# Editing a nanobody against a Micromonospora sigma factor

The target is a sigma factor from Micromonospora, possibly just one domain of it.

Target sequence: MDEDERARLAEFVGSRTPALMRVAYLLTGDRNAAEDLFQSALARTIPKWETIRHADPEGYLRVVMYREQISWWRRLHGGSATDAAPR

Starting nanobody, numbered sequentially along the chain: QVQLVESGGGLVQAGGSLRLSCAASGRTINLYPMAWFRQAPGKEREFVAAVGIAGITDYADSVKGRFTISRDNAKNTVFLQMNSLKPEDTAVYYCAADRGSTRRRTSSAYDYWGQGTQVTVSS

Predicted complex (target, then binder):
């Protein structure tokens, strides 16, 4: 990712964090967990930014957050006690 | 890559205040969780404070109420305001940046580190 693309990503994050954090909070019910979820989803988005930014980056991040939260919930409730908390 | 340079350390009397700064270069910090750790001679490096990309903070119990971490993304800088300093706060303070981990208090979660700034609190 070149410097121009990194600047565009940083601008997107600066402007959209409030909305994405509201979604993360709805999914997790806790401010700390919401930020962890958002940060994890963002880290997965960075390698794909050049493709995603031309489509729907906020929608993509929401889908990633849903998938991660469902996966974490599944591990917590899925019966394998040795699968410790994912984060 | 991210380069981190701490400043603002020094000698201060117990009860005094210091403000540490961590200037980042190479990349913007607004995509990274940031933290302060400290290490006294002969001790393990220990967590002090962290701030996430959405601004949510976390503090070690020993500094809660006395220290405040903040970030200024426009200046690409993280701060640690240290009030009511005690001799026990004497240490080298390190700034750290994480690439998106959720383990804020664990030093191994942080990929980038500064060289540290010395804080000495005299009684």
């Amino acid at each position: 990712m070149d410097e121009d693309e990194r600047a565009r990503l940083a601008e997107f994050v600066g402007s959209r964090t409030p909305a994405l954090m509201r979604v993360a909070y709805l999914l997790t019910g806790d401010r700390n967990a919401a930020e962890d979820l958002f940060q994890s989803a963002l880290a997965r988005t960075i390698p794909k930014w050049e493709t995603i930014r031309h489509a729907d980056p906020e929608g993509y991040l929401r889908v990633v957050m849903y998938r991660e939260q469902i996966s974490w919930w599944r591990r917590l409730h899925g019966g394998s006690a040795t699968d410790a908390a994912p984060r | 890559q991210v380069q981190l340079v701490e400043s603002g350390g020094g000698l201060v009397q117990a009860g005094g205040s210091l403000r540490l700064s961590c200037a980042a270069s190479g990349r913007t910090i607004n995509l990274y969780p940031m933290a302060w750790f400290r290490q006294a001679p002969g001790k393990e490096r220990e967590f002090v404070a962290a701030v996430g990309i959405a601004g949510i903070t976390d503090y070690a119990d020993s500094v809660k109420g006395r220290f405040t971490i903040s970030r200024d993304n426009a200046k690409n800088t993280v701060f640690l305001q240290m009030n009511s300093l005690k001799p026990e706060d004497t240490a080298v303070y390190y700034c750290a940046a994480d690439r998106g981990s959720t383990r804020r208090r664990t030093s191994s979660a942080y990929d980038y580190w500064g060289q540290g700034t010395q804080v000495t609190v005299s009684s």

All structures and binding outcomes here are computed, not measured.

## 1. p.Ile53Ala

The starting design is the first template. Its Ile53, in CDR2, rests against target Phe38 and Gln39 and makes a backbone hydrogen bond to Gln39. In the p.Ile53Ala variant, the binder's predicted hold on the target is weaker.

Ala53 keeps only a backbone hydrogen bond, now to target Glu35. Binder Ala54 picks up Phe38, but binder Asn30 loses target Ala10. A methyl group is probably too small for the space isoleucine fills.

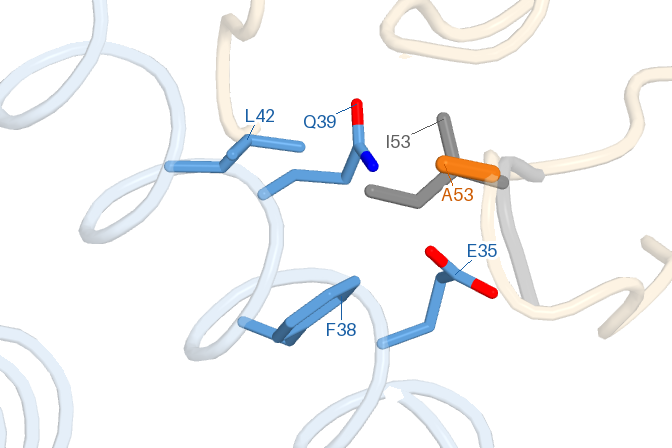
p.Ile53Ala near target Glu35, Phe38, Gln39 and Leu42, with the old side chain gray, the new one orange and target residues blue. Dashes in these pictures mark polar contacts in a single prediction; the discussion ignores those that don't recur across predictions.

## 2. p.Ile53Val

Valine now replaces the same isoleucine against target Phe38 and Gln39. It would seem that p.Ile53Val leaves predicted affinity about where it was.

Val53 preserves the packing and the backbone bond, suggesting that a branched hydrophobic side chain one carbon shorter is enough. Binder Arg27 also comes away from target Arg6. The template keeps isoleucine.

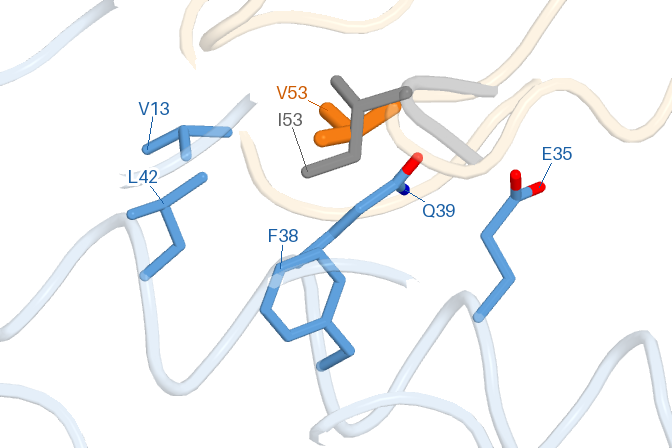
p.Ile53Val with target Val13, Glu35, Phe38, Gln39 and Leu42.

## 3. p.Gly52Ala

Gly52 in CDR2 only grazes target Glu35 and Gln39. If p.Gly52Ala is made, the binder is predicted to bind far worse.

No reliable pose emerges. There may be no room for even a methyl group, or the loop may need glycine's backbone freedom.

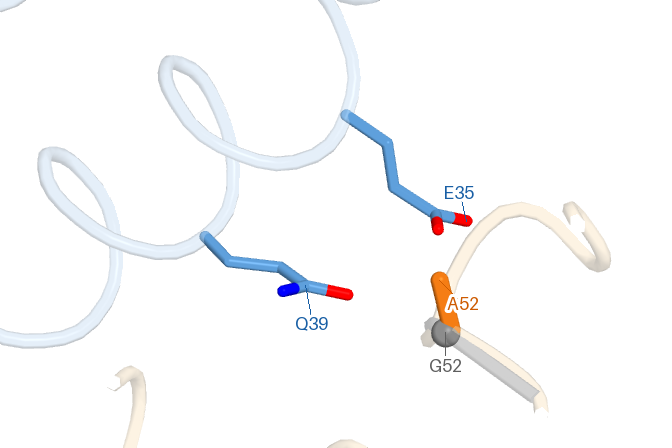
p.Gly52Ala laid onto the template's pose, beside target Glu35 and Gln39.

## 4. p.Arg27Trp/p.Pro33Thr/p.Arg104Lys

In CDR1, Arg27 lies against target Arg6 and Pro33 against target Gln39. In CDR3, Arg104 forms salt bridges with target Glu35 and Asp36. Put simply, these edits make the modelled binder stick less tightly.

Thr33 hydrogen-bonds to Gln39, but neither Trp27 nor Lys104 holds a lasting contact. Binder Arg99 and Ser101 gain backbone bonds to Gln39 while Ile53 loses its own, and Arg99 reaches target Ile46. The lost salt bridges are a plausible cause, though this variant cannot separate the edits.

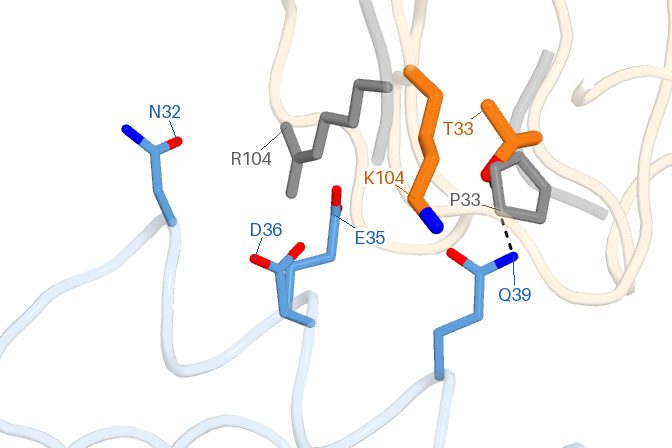
p.Pro33Thr and p.Arg104Lys with target Asn32, Glu35, Asp36 and Gln39.

## 5. p.Ile56Asp

Ile56 in CDR2 packs against target Arg31 and Glu35, and its backbone hydrogen-bonds to Glu35. With the template as the baseline, p.Ile56Asp sharply lowers predicted affinity.

The complex cannot be modelled with confidence. Aspartate likely costs the hydrophobic packing while putting negative charge next to Glu35.

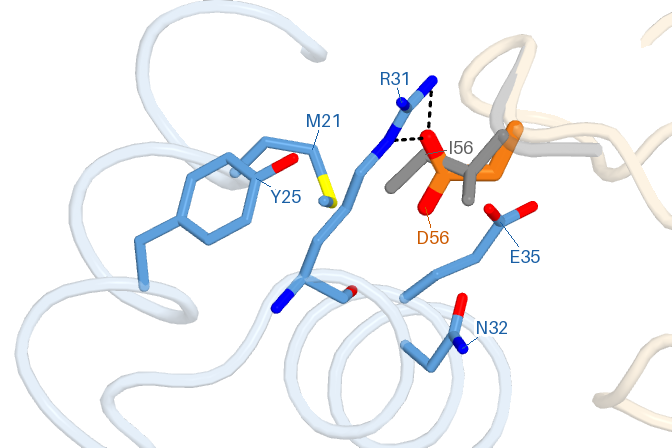
p.Ile56Asp with target Met21, Tyr25, Arg31, Asn32 and Glu35.

## 6. p.Ile56Glu

The longer acid replaces the same isoleucine beside target Arg31 and Glu35. In the p.Ile56Glu variant, the predicted hold is much weaker.

Glu56 touches both residues and forms a salt bridge with Arg31, while binder Arg27 pairs with target Glu3. However, binder positions 55 and 56 lose their backbone bonds to Glu35, and Ile53 leaves target Phe38. The new ion pairs apparently cannot make up for disturbing the seating of CDR2.

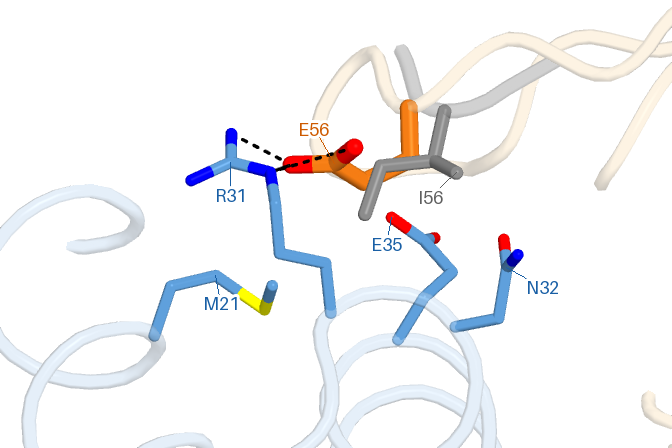
p.Ile56Glu with target Met21, Arg31, Asn32 and Glu35.

## 7. p.Arg27Asp/p.Ala54Arg/p.Arg104His

Binder Arg27 sits by target Arg6, and Arg104 pairs with target Glu35 and Asp36. Ala54 in CDR2 nestles against target Met21 and Glu35, with a backbone bond to the latter. It would seem that this combination leaves predicted affinity far lower.

No convincing pose is found. Arginine may crowd the alanine's site, and histidine is a short, mostly neutral substitute at 104, but neither effect is isolated.

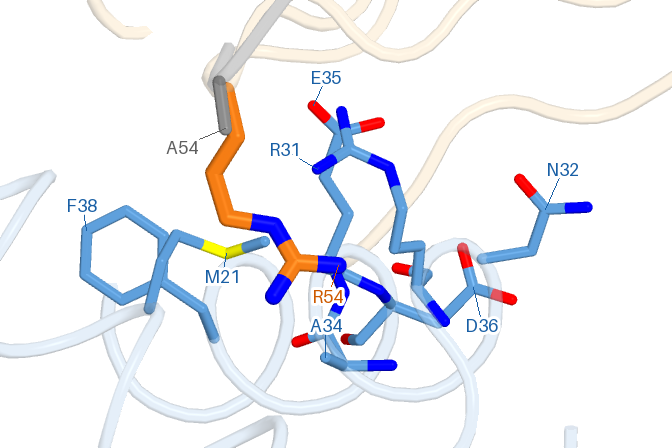
p.Ala54Arg laid onto the template's pose, with target residues including Met21, Arg31, Glu35 and Phe38.

## 8. p.Ile53His

This edit puts a ring where binder Ile53 meets target Phe38 and Gln39. If p.Ile53His is made, the binder is expected to bind much worse.

Its placement becomes uncertain. Given the alanine and valine variants, the site seems to favor a medium, branched hydrophobe over a flat, polar ring.

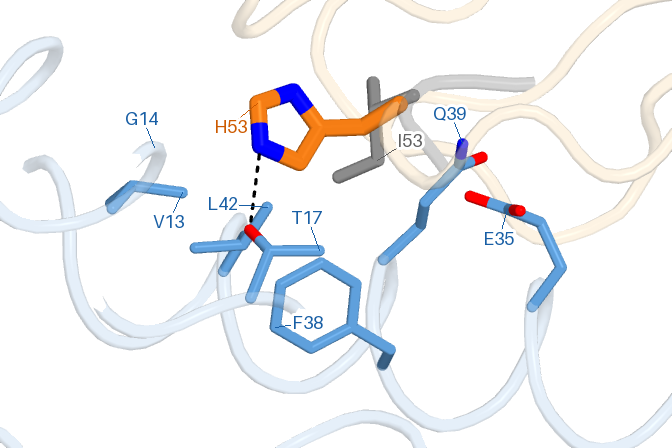
p.Ile53His with target residues including Val13, Thr17, Phe38, Gln39 and Leu42.

## 9. p.Gly55Asp

Gly55 in CDR2 makes a backbone hydrogen bond to target Glu35. Put simply, p.Gly55Asp makes the modelled binder stick about as before.

Asp55 keeps that bond, and binder Arg27 drifts from target Arg6. The new side chain makes no contact, so it may point toward solvent, which would explain why acid is tolerated here but not at 56. The template keeps glycine.

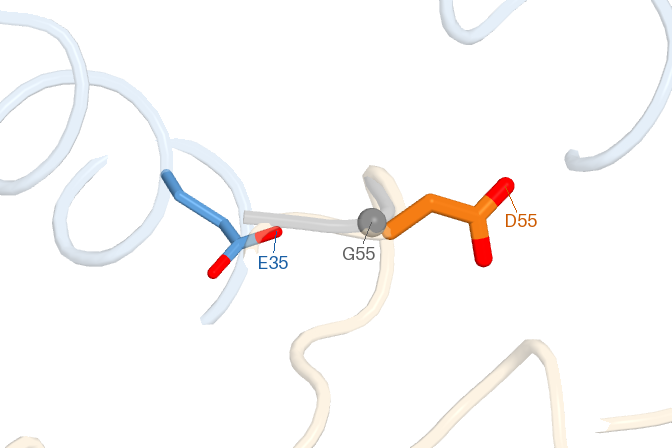
p.Gly55Asp beside target Glu35.

## 10. p.Arg104Lys

Binder Arg104, the partner of target Glu35 and Asp36, now changes alone. Relative to the template, p.Arg104Lys lowers predicted affinity.

Lys104 finds no stable partner, although binder Ser101 gains a backbone bond to target Gln39 and Arg103 a hydrogen bond to target Asn32. Charge alone seems insufficient, and arginine's reach and forked tip probably matter. This edit could account for the decline in variant 4.

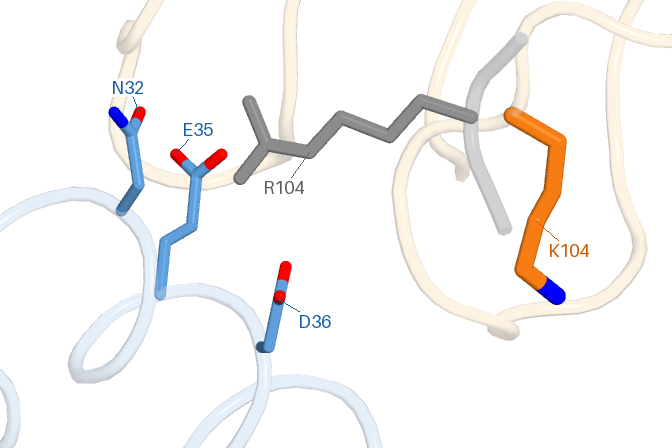
p.Arg104Lys with target Asn32, Glu35 and Asp36.

## 11. p.Arg27Thr

Binder Arg27 lies against target Arg6, putting like charges together. In the p.Arg27Thr variant, the predicted hold is stronger, and this becomes the template.

Thr27 hardly reaches Arg6. Relief of repulsion is a reasonable inference, though an incomplete one: variants 2 and 9 also lose this contact without a gain. The earlier edits at 27 came with others and say little about it.

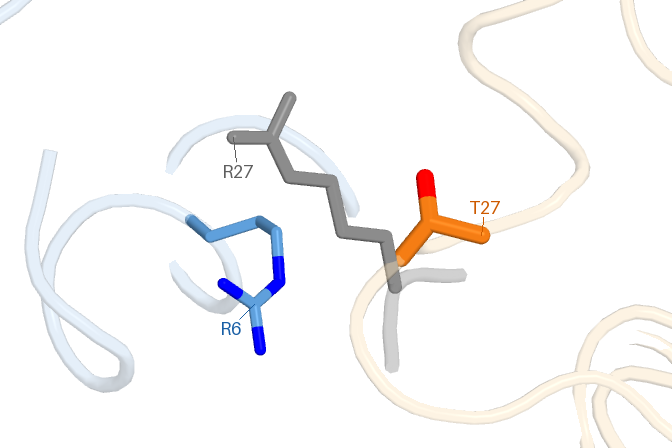
p.Arg27Thr beside target Arg6.

## 12. p.Asn30Val/p.Ile56Val/p.Ser101Leu

In the new template, Asn30 in CDR1 hydrogen-bonds to the backbone of target Ala10. Ile56 contacts target Arg31, Asn32 and Glu35, and Ser101 in CDR3 just brushes target Gln39. It would seem that these edits leave predicted affinity higher, and all three are carried forward.

Val30 trades the hydrogen bond for packing against target Ala10 and Val13, while Val56 keeps isoleucine's contacts. Leu101 lies against target Gln39, Leu42 and Ala43, with a backbone bond to Gln39. Binder Thr28 and Thr102 lose their packing on target Ala10 and Asp36, respectively, and binder Arg99 approaches target Arg6. Better coverage of nonpolar helix surface probably outweighs those costs, but no single edit can take the credit.

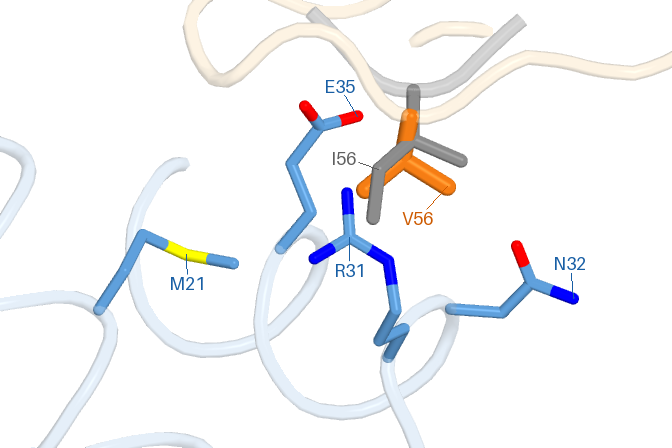
p.Ile56Val with target Met21, Arg31, Asn32 and Glu35.

## 13. p.Leu31Trp/p.Tyr32Trp/p.Gly52His

In CDR1, Leu31 fits against target Leu9, Ala10 and Val13, and Tyr32 skims target Arg6. Binder Gly52 lies just at the edge of target Glu35 and Gln39. If these edits are made, the binder is predicted to bind far worse.

There is no dependable pose. Since even alanine at 52 is disruptive, histidine could be enough, which leaves the tryptophans unjudged.

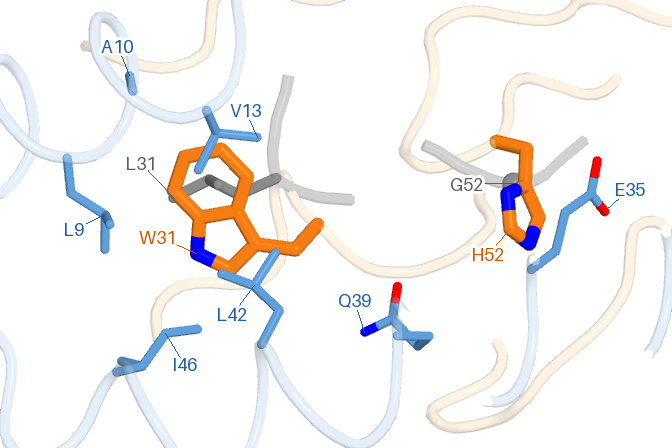
p.Leu31Trp and p.Gly52His with target residues including Leu9, Ala10, Val13, Glu35 and Gln39.

## 14. p.Leu31Tyr/p.Gly52Trp/p.Val56Lys

Binder Leu31 covers target Leu9, Ala10 and Val13, Gly52 grazes Glu35 and Gln39, and Val56 meets Arg31, Asn32 and Glu35. Put simply, this set makes the modelled binder stick much less tightly.

Again the pose is unresolved. Bulk at 52 is a likely contributor, though the other edits may also hurt.

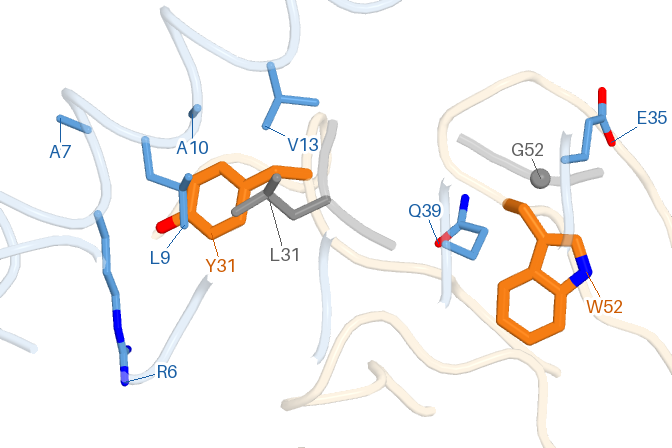
p.Leu31Tyr and p.Gly52Trp with target residues including Leu9, Ala10, Val13, Glu35 and Gln39.

## 15. p.Val56Lys

Binder Val56, packed against target Arg31, Asn32 and Glu35, changes on its own. Against the template, p.Val56Lys greatly lowers predicted affinity.

Lys56 gains a salt bridge to target Asp36 and retains Asn32 and Glu35, but leaves Arg31. Nearby hydrogen bonds rearrange, with binder Ile53 switching its backbone bond from target Gln39 to Glu35. Both charges have now fared badly at 56, suggesting that compact nonpolar packing matters more here than an ion pair.

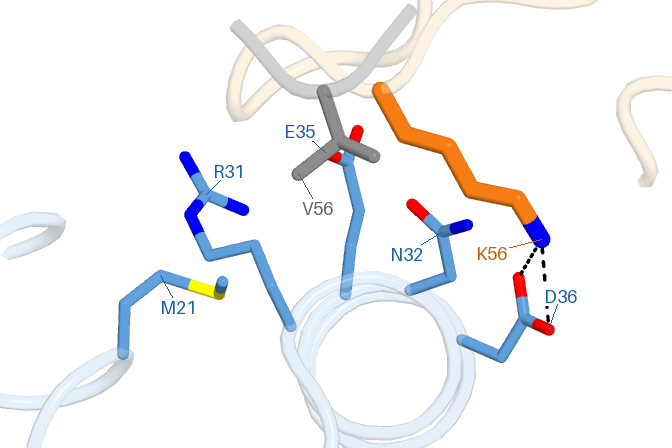
p.Val56Lys with target Met21, Arg31, Asn32, Glu35 and Asp36.

## 16. p.Ile53Val

In the current template, Ile53 still contacts target Phe38 and Gln39. In this p.Ile53Val variant, the predicted hold is essentially unchanged.

Val53 keeps those contacts and adds a backbone bond to target Glu35. Meanwhile, binder Ala54 stops packing against Glu35, and binder Arg103 exchanges its salt bridge to that residue for simple packing. These shifts may cancel out. Isoleucine stays.

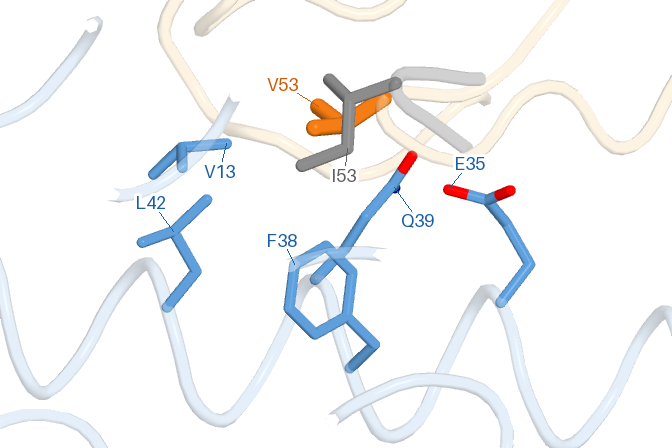
p.Ile53Val with target Val13, Glu35, Phe38, Gln39 and Leu42.

## 17. p.Thr28Tyr

Thr28 in CDR1 makes only glancing contact with target Ala10. It would seem that p.Thr28Tyr leaves predicted affinity higher, and the edit joins the template.

Tyr28 lies along target Arg6, Ala7 and Ala10 and hydrogen-bonds to Glu3. Binder Arg99 no longer sits near Arg6, and binder Ala54 gains a backbone bond to target Arg31. Tyrosine probably suits this spot because its ring covers unused helix surface while its hydroxyl can reach a polar partner.

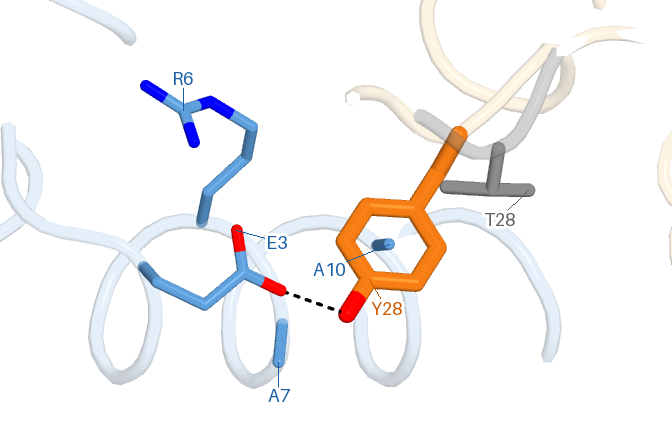
p.Thr28Tyr with target Glu3, Arg6, Ala7 and Ala10.

## 18. p.Leu31Lys/p.Gly55Phe/p.Arg103Tyr

Binder Leu31 sits on target Leu9, Ala10 and Val13, and Gly55 makes its backbone bond to target Glu35. Arg103 in CDR3 hydrogen-bonds to target Asn32 and forms a salt bridge with Glu35. If these edits are made, the binder is expected to bind much worse.

No trustworthy pose results. Placing charge on a hydrophobic patch and removing a salt bridge are both plausible causes, and the share due to Phe55 is unknown.

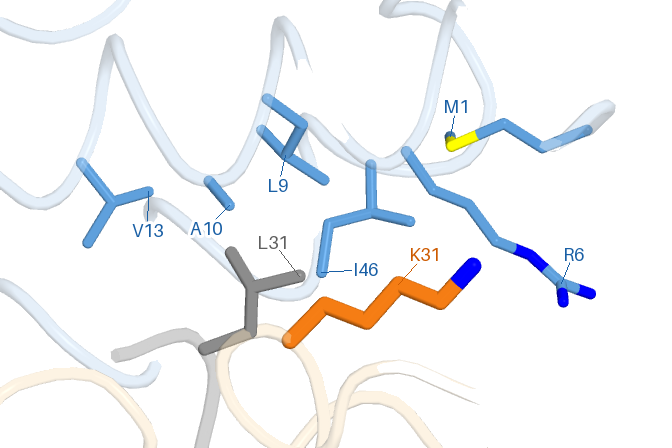
p.Leu31Lys with target residues including Arg6, Leu9, Ala10, Val13 and Ile46.

## What the predictions favor

The best design overall is variant 17, carrying p.Arg27Thr/p.Thr28Tyr/p.Asn30Val/p.Ile56Val/p.Ser101Leu. It has a confidently modelled interface and is predicted to bind far better than the start.

Final sequence: QVQLVESGGGLVQAGGSLRLSCAASGTYIVLYPMAWFRQAPGKEREFVAAVGIAGVTDYADSVKGRFTISRDNAKNTVFLQMNSLKPEDTAVYYCAADRGLTRRRTSSAYDYWGQGTQVTVSS

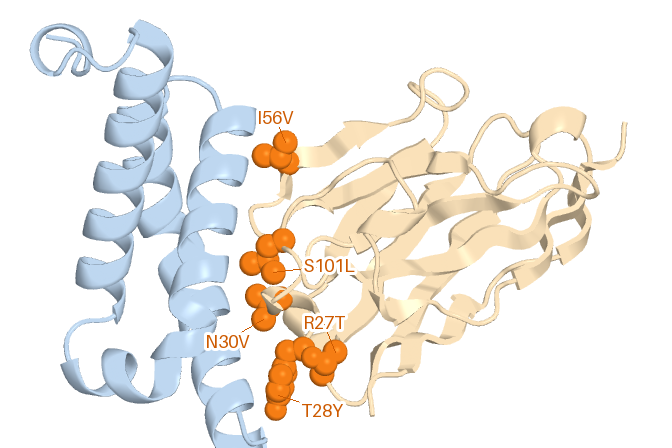
The whole final complex, with the target pale blue, the binder pale orange and side chains that differ from the start as orange spheres.

In CDR1, the predictions favor tyrosine at 28, spanning target Glu3 to Ala10, and threonine over arginine at 27. Val30 and Leu31 cover the nonpolar patch around target Ala10 and Val13. Every replacement of Leu31 fares badly, but always alongside other edits.

CDR2 calls for a close fit and intact backbone bonds to target Glu35 and Gln39. That means glycine at 52, isoleucine or valine at 53 against target Phe38, and one of the same pair at 56. Ala54 is retained against target Met21, while position 55 tolerates aspartate.

In CDR3, Leu101 covers target Leu42 and Ala43, though its benefit is only seen in combination. Arginine appears to suit the acidic patch at target Glu35 and Asp36: Arg104 serves it at the start, and Arg103 pairs with Glu35 in the final design.

The predictions argue against any side chain at binder position 52, alanine or histidine at 53, lysine in place of Arg104, and charge at 56, even when it forms a salt bridge.